The binder covers a largely helical surface of the tumor necrosis factor alpha-induced protein 8-like protein from Drosophila pseudoobscura pseudoobscura, where nonpolar side chains lie among lysines, arginines and neighbouring loops. All structures and binding outcomes here are computed predictions, not measurements.

Target sequence: MADNVFKSQDIGLRAQKKILSRMATKNIAKTFIDGTTASLLDNLYRLCKMHTGNKAKAEKLIKNIIKIVIKIGVLHRNNQFSDEELQRAENFKRKFQNTQLSIISFYEVDYTFDLAYLQKSIAESQVALKSIVQPHLTDKSLGRIDEVFDFFGDAVLLETAFKPDSPYREVMGKIVADINSAMETGDI

The starting design is an 84-residue minibinder: SPSRSERIAKAFAPEIRSEEEADIRFDRFFRIARETGDDDIDPFDFLFFLLDYAGDRASRELKRAIIQKFFRFEDDYDDAKAAQ

Folding the sequences together gives this model.
Amino acid sequence: MADNVFKSQDIGLRAQKKILSRMATKNIAKTFIDGTTASLLDNLYRLCKMHTGNKAKAEKLIKNIIKIVIKIGVLHRNNQFSDEELQRAENFKRKFQNTQLSIISFYEVDYTFDLAYLQKSIAESQVALKSIVQPHLTDKSLGRIDEVFDFFGDAVLLETAFKPDSPYREVMGKIVADINSAMETGDI
Amino acid sequence: SPSRSERIAKAFAPEIRSEEEADIRFDRFFRIARETGDDDIDPFDFLFFLLDYAGDRASRELKRAIIQKFFRFEDDYDDAKAAQ
Repeated sequence: MADNVFKSQDIGLRAQKKILSRMATKNIAKTFIDGTTASLLDNLYRLCKMHTGNKAKAEKLIKNIIKIVIKIGVLHRNNQFSDEELQRAENFKRKFQNTQLSIISFYEVDYTFDLAYLQKSIAESQVALKSIVQPHLTDKSLGRIDEVFDFFGDAVLLETAFKPDSPYREVMGKIVADINSAMETGDI
Repeated sequence: SPSRSERIAKAFAPEIRSEEEADIRFDRFFRIARETGDDDIDPFDFLFFLLDYAGDRASRELKRAIIQKFFRFEDDYDDAKAAQ
């Protein structure tokens, strides 16, 4: 019993570490990805793998997220955002927090899921993020932001994740727990 | 002990006084990273430490040029890794 629980937790944490170890950015990821963020990324990987049935696609999605986070972190650490862009960052935080709270609410309260509302919230967060980073990222990197937001805004994914008796219920519960933990510590 | 990427960044930081000098050194660094396959060579570690070792000696505008050159080189590097 204890060995199975330990092995299960150990295997789950290894997925995120394997993705980082294959990326060019593995060493500085520790500067920009804390334990709560690492757990969230691991559970997002699991969700993507369950939904797509495709390990490589899930790895690519998580690699894209990590690269975006590191690039934004490098820009911020080196004072590359204008005062106006930093003001837009506050707007992005509010919109992203609204998206996070919607996800928590739809997970916790059966039959409240509203696809159009959540898709709009995700799209608004995407627009708000791009309003900060557009002059600082390459077209390719901006496209990877779009790929990430398009994946998580997909109707089939969201309907499957939030329907009663969802096959994703367990991993969604872990994602919600990670979001709640990050919000309570002020990390997000 | 410092990684190979960090040691190279420390050596290069005093030499990068212009966008042109940054471009030359990034081209060399990314070629080395692709050709050697050395796990101790990491482009983001290189950039991170390069900017930190440059510190206040590099203007905000020079740091912007460094970061923008890196992002363009990283796109090419990422494509090469994805093809494997």

It meets the target through its third and fourth helices. Each variant is built on and compared with the reference, the best design up to that point.

The first variant carries Asp39→Pro, at a binder loop position with no stable target contact. Predicted affinity falls, and the starting design remains the reference. The proline also stays clear of the target, but binder Phe44 leaves target Ile70 and Lys71 for Ala24. A stiffer loop may reposition the nearby helix.

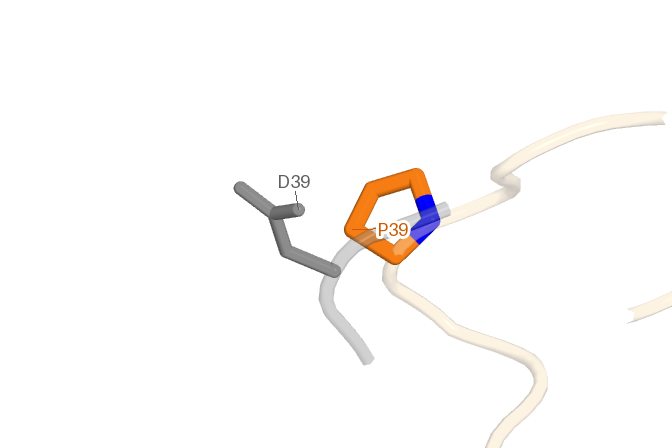
Asp39→Pro, with the old binder overlaid on the new pose, the old side chain gray and the new one orange; no target residue (otherwise blue) is near enough to draw. These views use one predicted model apiece and draw its polar contacts as dashes; the text follows the consensus of the predictions, so the two can differ.

Asp39→Pro/Asp45→Glu pairs that proline with a change in helix 3, where Asp45 likewise has no lasting partner. This variant is predicted to bind better and becomes the reference with both changes. Glu45 forms a salt bridge with target Lys18 and lies against Ala15 and Ile19. Since the proline alone is unfavorable, the gain points to the glutamate, probably through its longer reach.

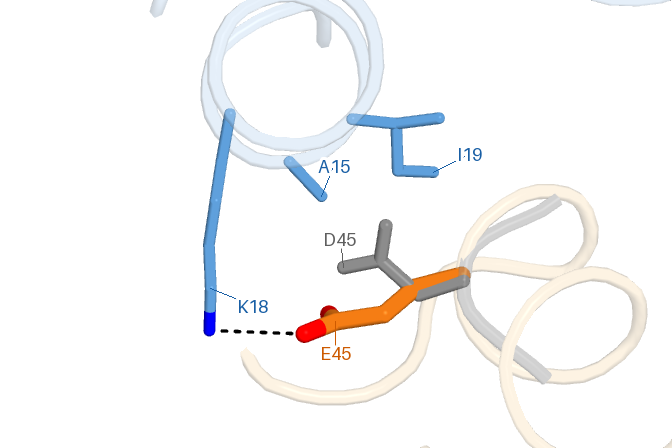
Asp45→Glu with target Ala15, Lys18 and Ile19, the old binder overlaid on the new pose.

In Phe44→Asp/Gln68→Thr/Asp79→Tyr, the original Phe44 touches target Gln16, Lys67, Ile70 and Lys71. On helix 4, Gln68 hydrogen-bonds to the target's His136 backbone, and Asp79 pairs with target Lys140 and Arg144. Predicted affinity is about unchanged, so the reference stands. Thr68 disengages and Tyr79 only grazes target Lys140, but a salt bridge from Asp44 to target Lys67 may compensate.

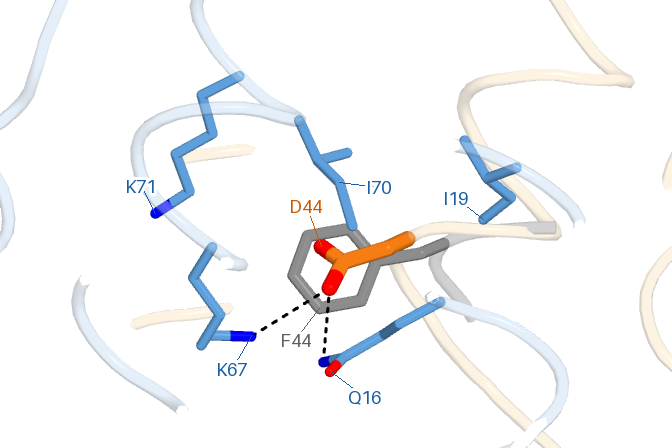
Phe44→Asp with target Gln16, Ile19, Lys67, Ile70 and Lys71.

Arg60→Tyr/Arg64→Lys/Ile67→Phe alters helix 4, where the arginines hydrogen-bond to target Asn79, Gln80, Pro135 and His136, and Ile67 rests on target Val74 and Gln80. Predicted affinity falls sharply, and the changes are dropped. The binder shifts, the bonds to target Asn79, Pro135 and His136 from these positions disappear, and Phe67 extends to target Leu75 and Asn78. Lost loop anchoring and crowding by the larger ring are both plausible causes.

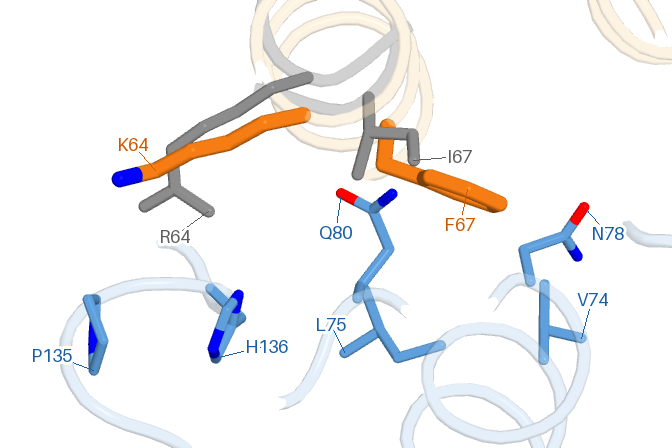
Ile67→Phe and Arg64→Lys with target Val74, Leu75, Asn78, Gln80, Pro135 and His136.

Arg60→Gln/Lys63→Ser/Glu74→Asp shortens binder side chains that meet, respectively, the target's Asn79–Gln80 loop, Asn78 and Lys67. The variant is predicted to bind about as well as the reference and is not adopted. Gln60 still bonds to the target's Asn79 backbone, and Asp74 pairs with target Lys67 and Lys71, while Ser63 merely brushes target Gln80. Enough polar chemistry seems to survive.

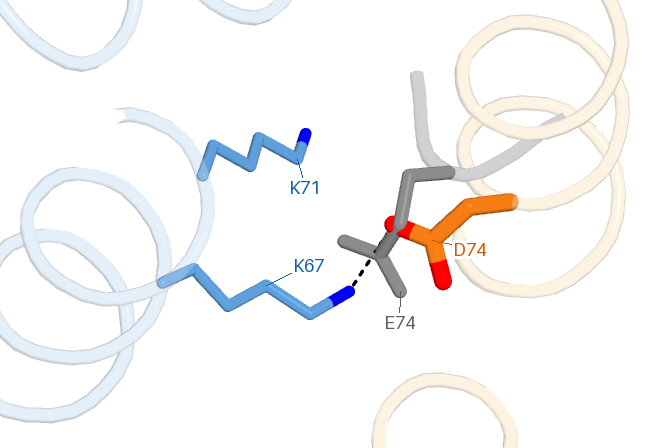
Glu74→Asp with target Lys67 and Lys71, the old binder overlaid on the new pose.

Phe44→Asn/Phe71→Asp replaces the ring beside target Ile70 and a helix 4 ring lying on target Lys71, Leu75 and Leu137. The result is predicted to bind worse and is set aside. In a shifted pose, Asn44 bonds to target Thr25, while Asp71 pairs with target Lys71 and bonds to Thr138 and Ser141. These polar contacts probably fail to repay the lost nonpolar packing, though neither change is isolated.

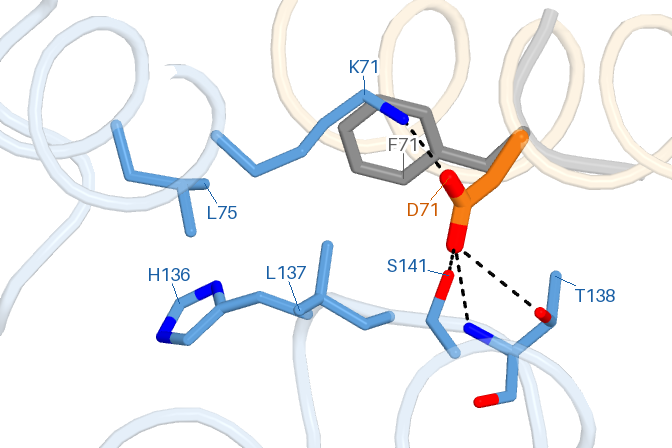
Phe71→Asp with target Lys71, Leu75, His136, Leu137, Thr138 and Ser141.

Phe44→Trp/Arg60→Leu enlarges the ring on target Gln16, Lys67, Ile70 and Lys71 and replaces the arginine bonded to target Asn79 and Gln80. Predicted affinity probably falls, leaving the reference in place. Trp44 retains only target Ile70 and Lys71, and Leu60 touches target Asn79 without bonding to it. Either loss could contribute.

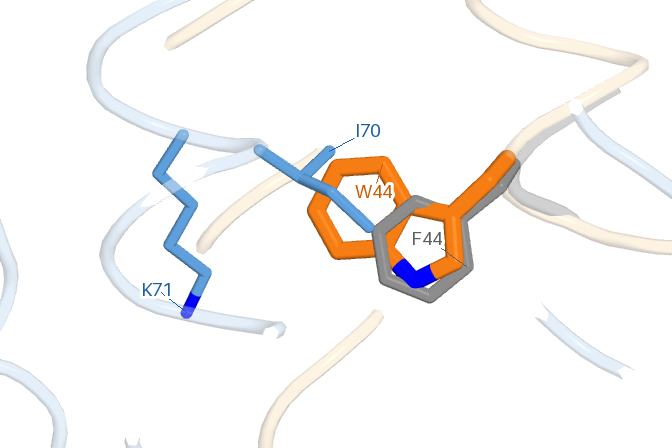
Phe44→Trp with target Ile70 and Lys71, the old binder overlaid on the new pose.

Phe49→Lys changes a helix 3 residue that leans on target Arg22. Predicted affinity rises, and the change enters the reference. Lys49 has no persistent target partner, so the contacts do not explain the gain. Lysine may simply suit a solvent-facing position better than phenylalanine does.

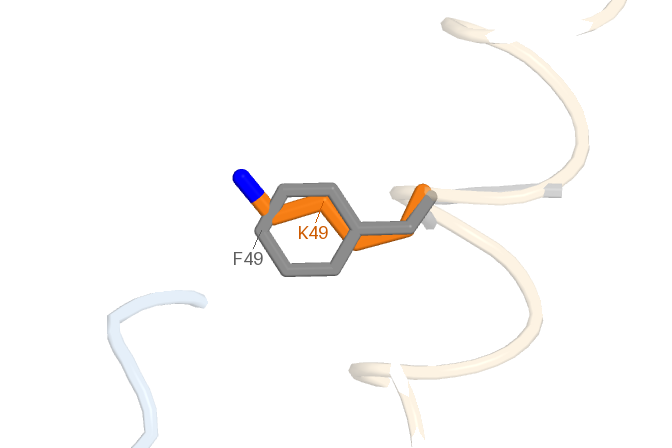
Phe49→Lys, the old binder overlaid on the new pose, with no target residue near enough to draw.

In Phe48→Tyr/Phe71→Gln, the outgoing Phe48 on helix 3 touches target Ile28 and Arg77, and Phe71 covers target Lys71, Leu75 and Leu137. Predicted affinity holds level, and neither change is kept. Tyr48 adds target Thr31 and Phe32 and hydrogen-bonds to Arg77. Gln71 gives up target Lys71 and Leu75 but bonds to the backbone of His136 and Thr138, so gains and losses may cancel.

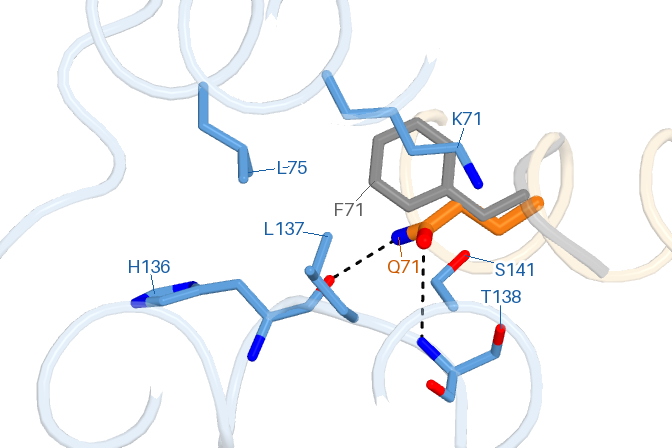
Phe71→Gln with target Lys71, Leu75, His136, Leu137, Thr138 and Ser141.

Leu47→Ile/Phe48→Ile/Ala80→Trp involves Leu47, which touches target Val74, Phe48, which meets target Ile28 and Arg77, and Ala80, which has no regular partner. The variant is predicted to bind slightly better, and all three changes pass into the reference. Ile48 sits against target Ile28, Phe32 and Val74, whereas Ile47 scarcely reaches that valine and Trp80 stays free. The fit of a branched side chain in this nonpolar patch is a possible reason, but it is not tested alone.

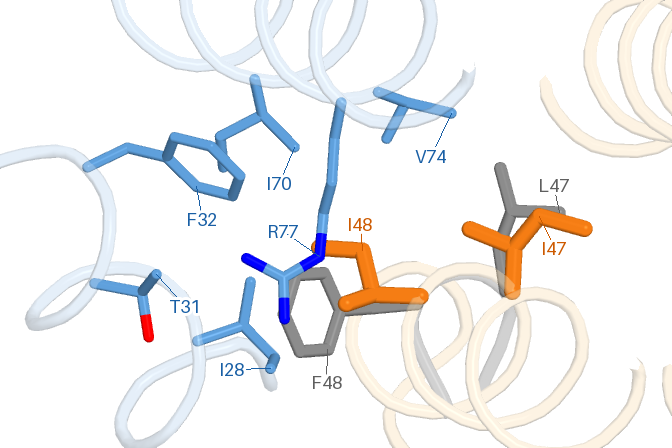
Phe48→Ile and Leu47→Ile with target Ile28, Thr31, Phe32, Ile70, Val74 and Arg77.

Asp79→Gln neutralizes a binder residue paired with target Lys140. There is little difference in predicted affinity, and Asp79 stays. Gln79 hydrogen-bonds to the same lysine, which suggests that a charge is dispensable here.

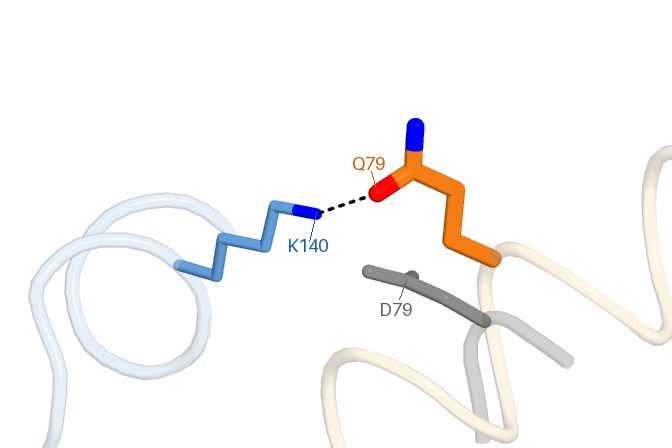
Asp79→Gln with target Lys140.

Ile48→Asp/Ile67→His/Phe71→Trp changes the residue on the target's Ile28, Phe32 and Val74, the one on its Val74, Asn78 and Gln80, and the one on its Lys71, Leu75 and Leu137. This combination is predicted to bind far worse and is discarded. Asp48 pairs with target Arg77, while binder Asp52 loses that salt bridge. His67 touches target Val74 and Leu75, and Trp71 keeps target Lys71 and Leu137. Burying polar groups around target Val74 is a likely cost, since they must shed water to sit there.

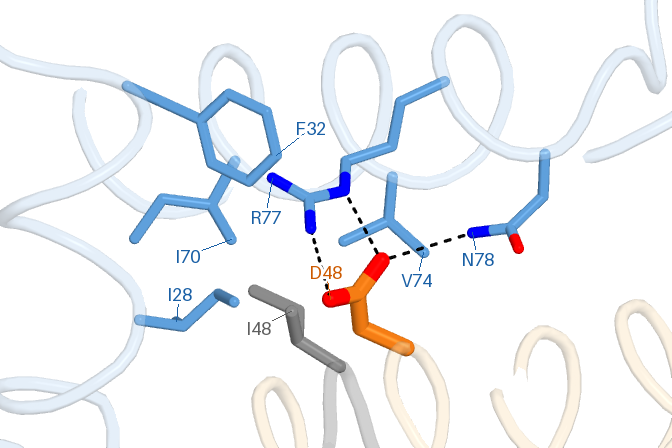
Ile48→Asp with target Ile28, Phe32, Ile70, Val74, Arg77 and Asn78.

In Phe44→Leu/Lys63→His/Phe71→Gln, Phe44 starts against target Thr25, Lys67, Ile70 and Lys71, binder Lys63 against target Asn78, and Phe71 against target Lys71, Leu75 and Leu137. Predicted affinity falls, and the reference is retained. His63 bonds to target Asn78 and Gln71 to the target's His136 backbone, but neither Leu44 nor Gln71 reaches target Lys71. Because Gln71 is tolerated alongside Tyr48, the cost may lie in removing both rings without compensation.

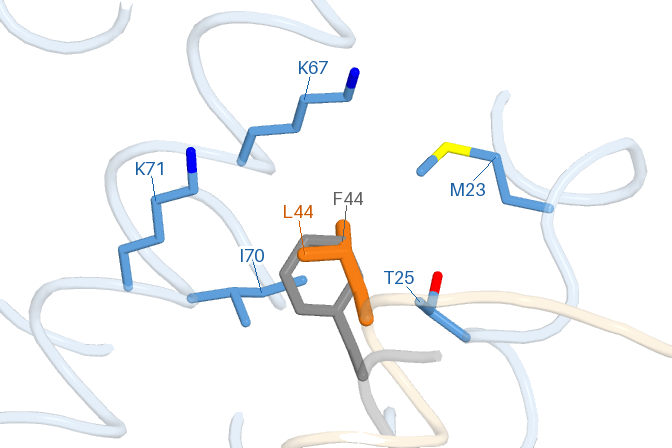
Phe44→Leu with target Met23, Thr25, Lys67, Ile70 and Lys71.

Glu74→His replaces an acid that pairs with target Lys67 and Lys71. Predicted affinity hardly moves, and Glu74 remains. His74 makes only a glancing contact with target Lys71. The neighbouring acids on helix 4 may provide enough charge complementarity without it.

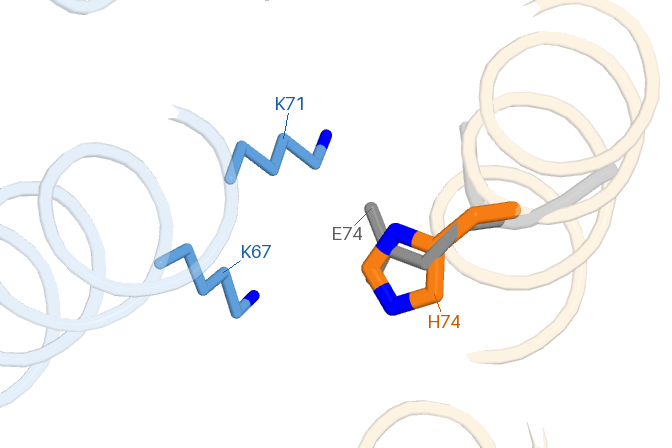
Glu74→His with target Lys67 and Lys71.

Asp27→Ser/Phe71→Trp/Phe73→Lys changes the ring on target Lys71, Leu75 and Leu137, along with residues on helices 2 and 4 that lack stable target contacts. The variant is predicted to bind much like the reference and is not carried forward. Trp71 lies on target Lys71, Val74 and Leu137 and bonds to the His136 backbone, so this site appears to accommodate a larger ring.

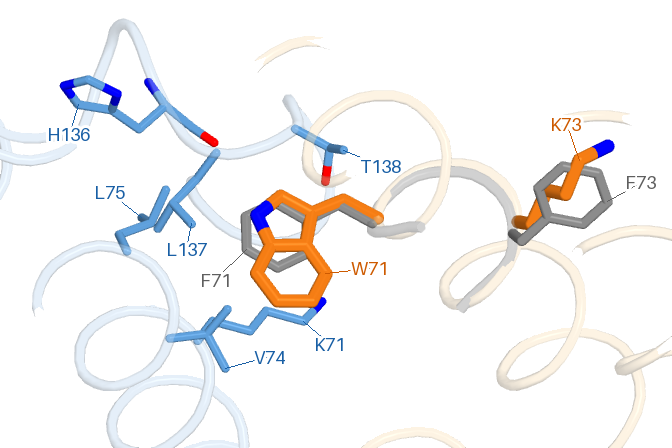
Phe71→Trp and Phe73→Lys with target Lys71, Val74, Leu75, His136, Leu137 and Thr138.

Phe44→Asp/Phe71→Trp/Phe73→Lys combines the same helix 4 changes with replacement of the ring on target Thr25, Lys67, Ile70 and Lys71. Predicted affinity is again similar, and the reference stands. Trp71 covers target Lys71, Val74, Leu75 and Leu137. Asp44 touches target Ile28 and Ile70 and forms a salt bridge with Lys67, which may offset the missing ring.

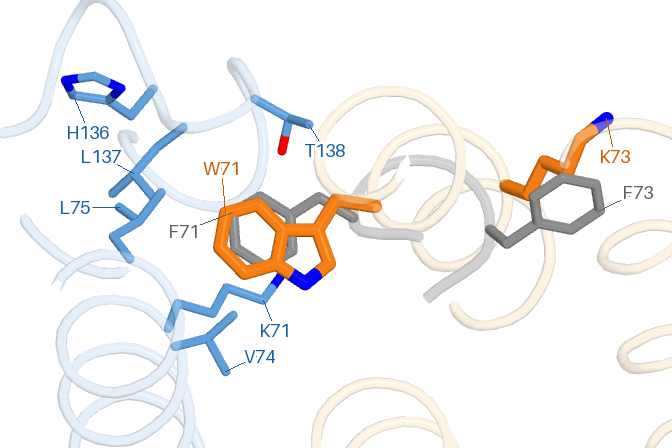
Phe71→Trp and Phe73→Lys in this variant, with target Lys71, Val74, Leu75, His136, Leu137 and Thr138.

The best design overall carries Asp39→Pro/Asp45→Glu/Leu47→Ile/Phe48→Ile/Phe49→Lys/Ala80→Trp and is predicted to bind far better than the start.

Its sequence: SPSRSERIAKAFAPEIRSEEEADIRFDRFFRIARETGDPDIDPFEFIIKLLDYAGDRASRELKRAIIQKFFRFEDDYDDWKAAQ

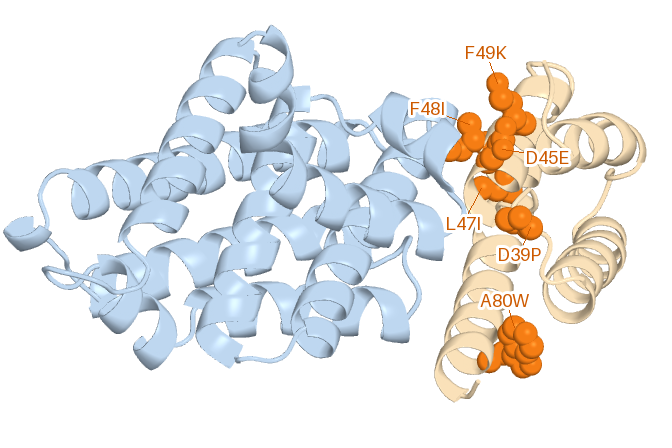
The final complex, with the target pale blue, the binder pale orange and side chains that differ from the start as orange spheres.

The predictions favor a nonpolar core with a polar, partly acidic rim. In the confidently modelled final interface, binder Ile48 and Ile67 both meet target Val74, binder Phe71 covers target Leu75 and Leu137, and binder Phe44 rests on target Ile70 and Lys71. Position 48 suits isoleucine or an aromatic ring, and position 71 suits phenylalanine or tryptophan, with glutamine tolerated in only one combination. Position 44 accepts phenylalanine or an aspartate that reaches target Lys67. Isoleucine is the safest choice at 67, since both large predicted losses include its replacement, although always with other changes.

At the rim, the predictions favor hydrogen-bonding side chains at binder positions 60 and 64, facing the target loops around Asn79 and His136. Binder Asp52 complements target Arg77, and binder Glu74, Asp75, Asp78 and Asp79 face the target's Lys63, Lys67, Lys71, Lys140 and Arg144, though the charge at either 74 or 79 can be spared. Binder Glu45 and Lys49 are also favored, despite having no stable contact in the final model. The combinations to avoid are those that put polar groups at both 48 and 67, replace both rings at 44 and 71 with nonaromatic side chains, or enlarge 67 while removing the arginines that hold the target's loops.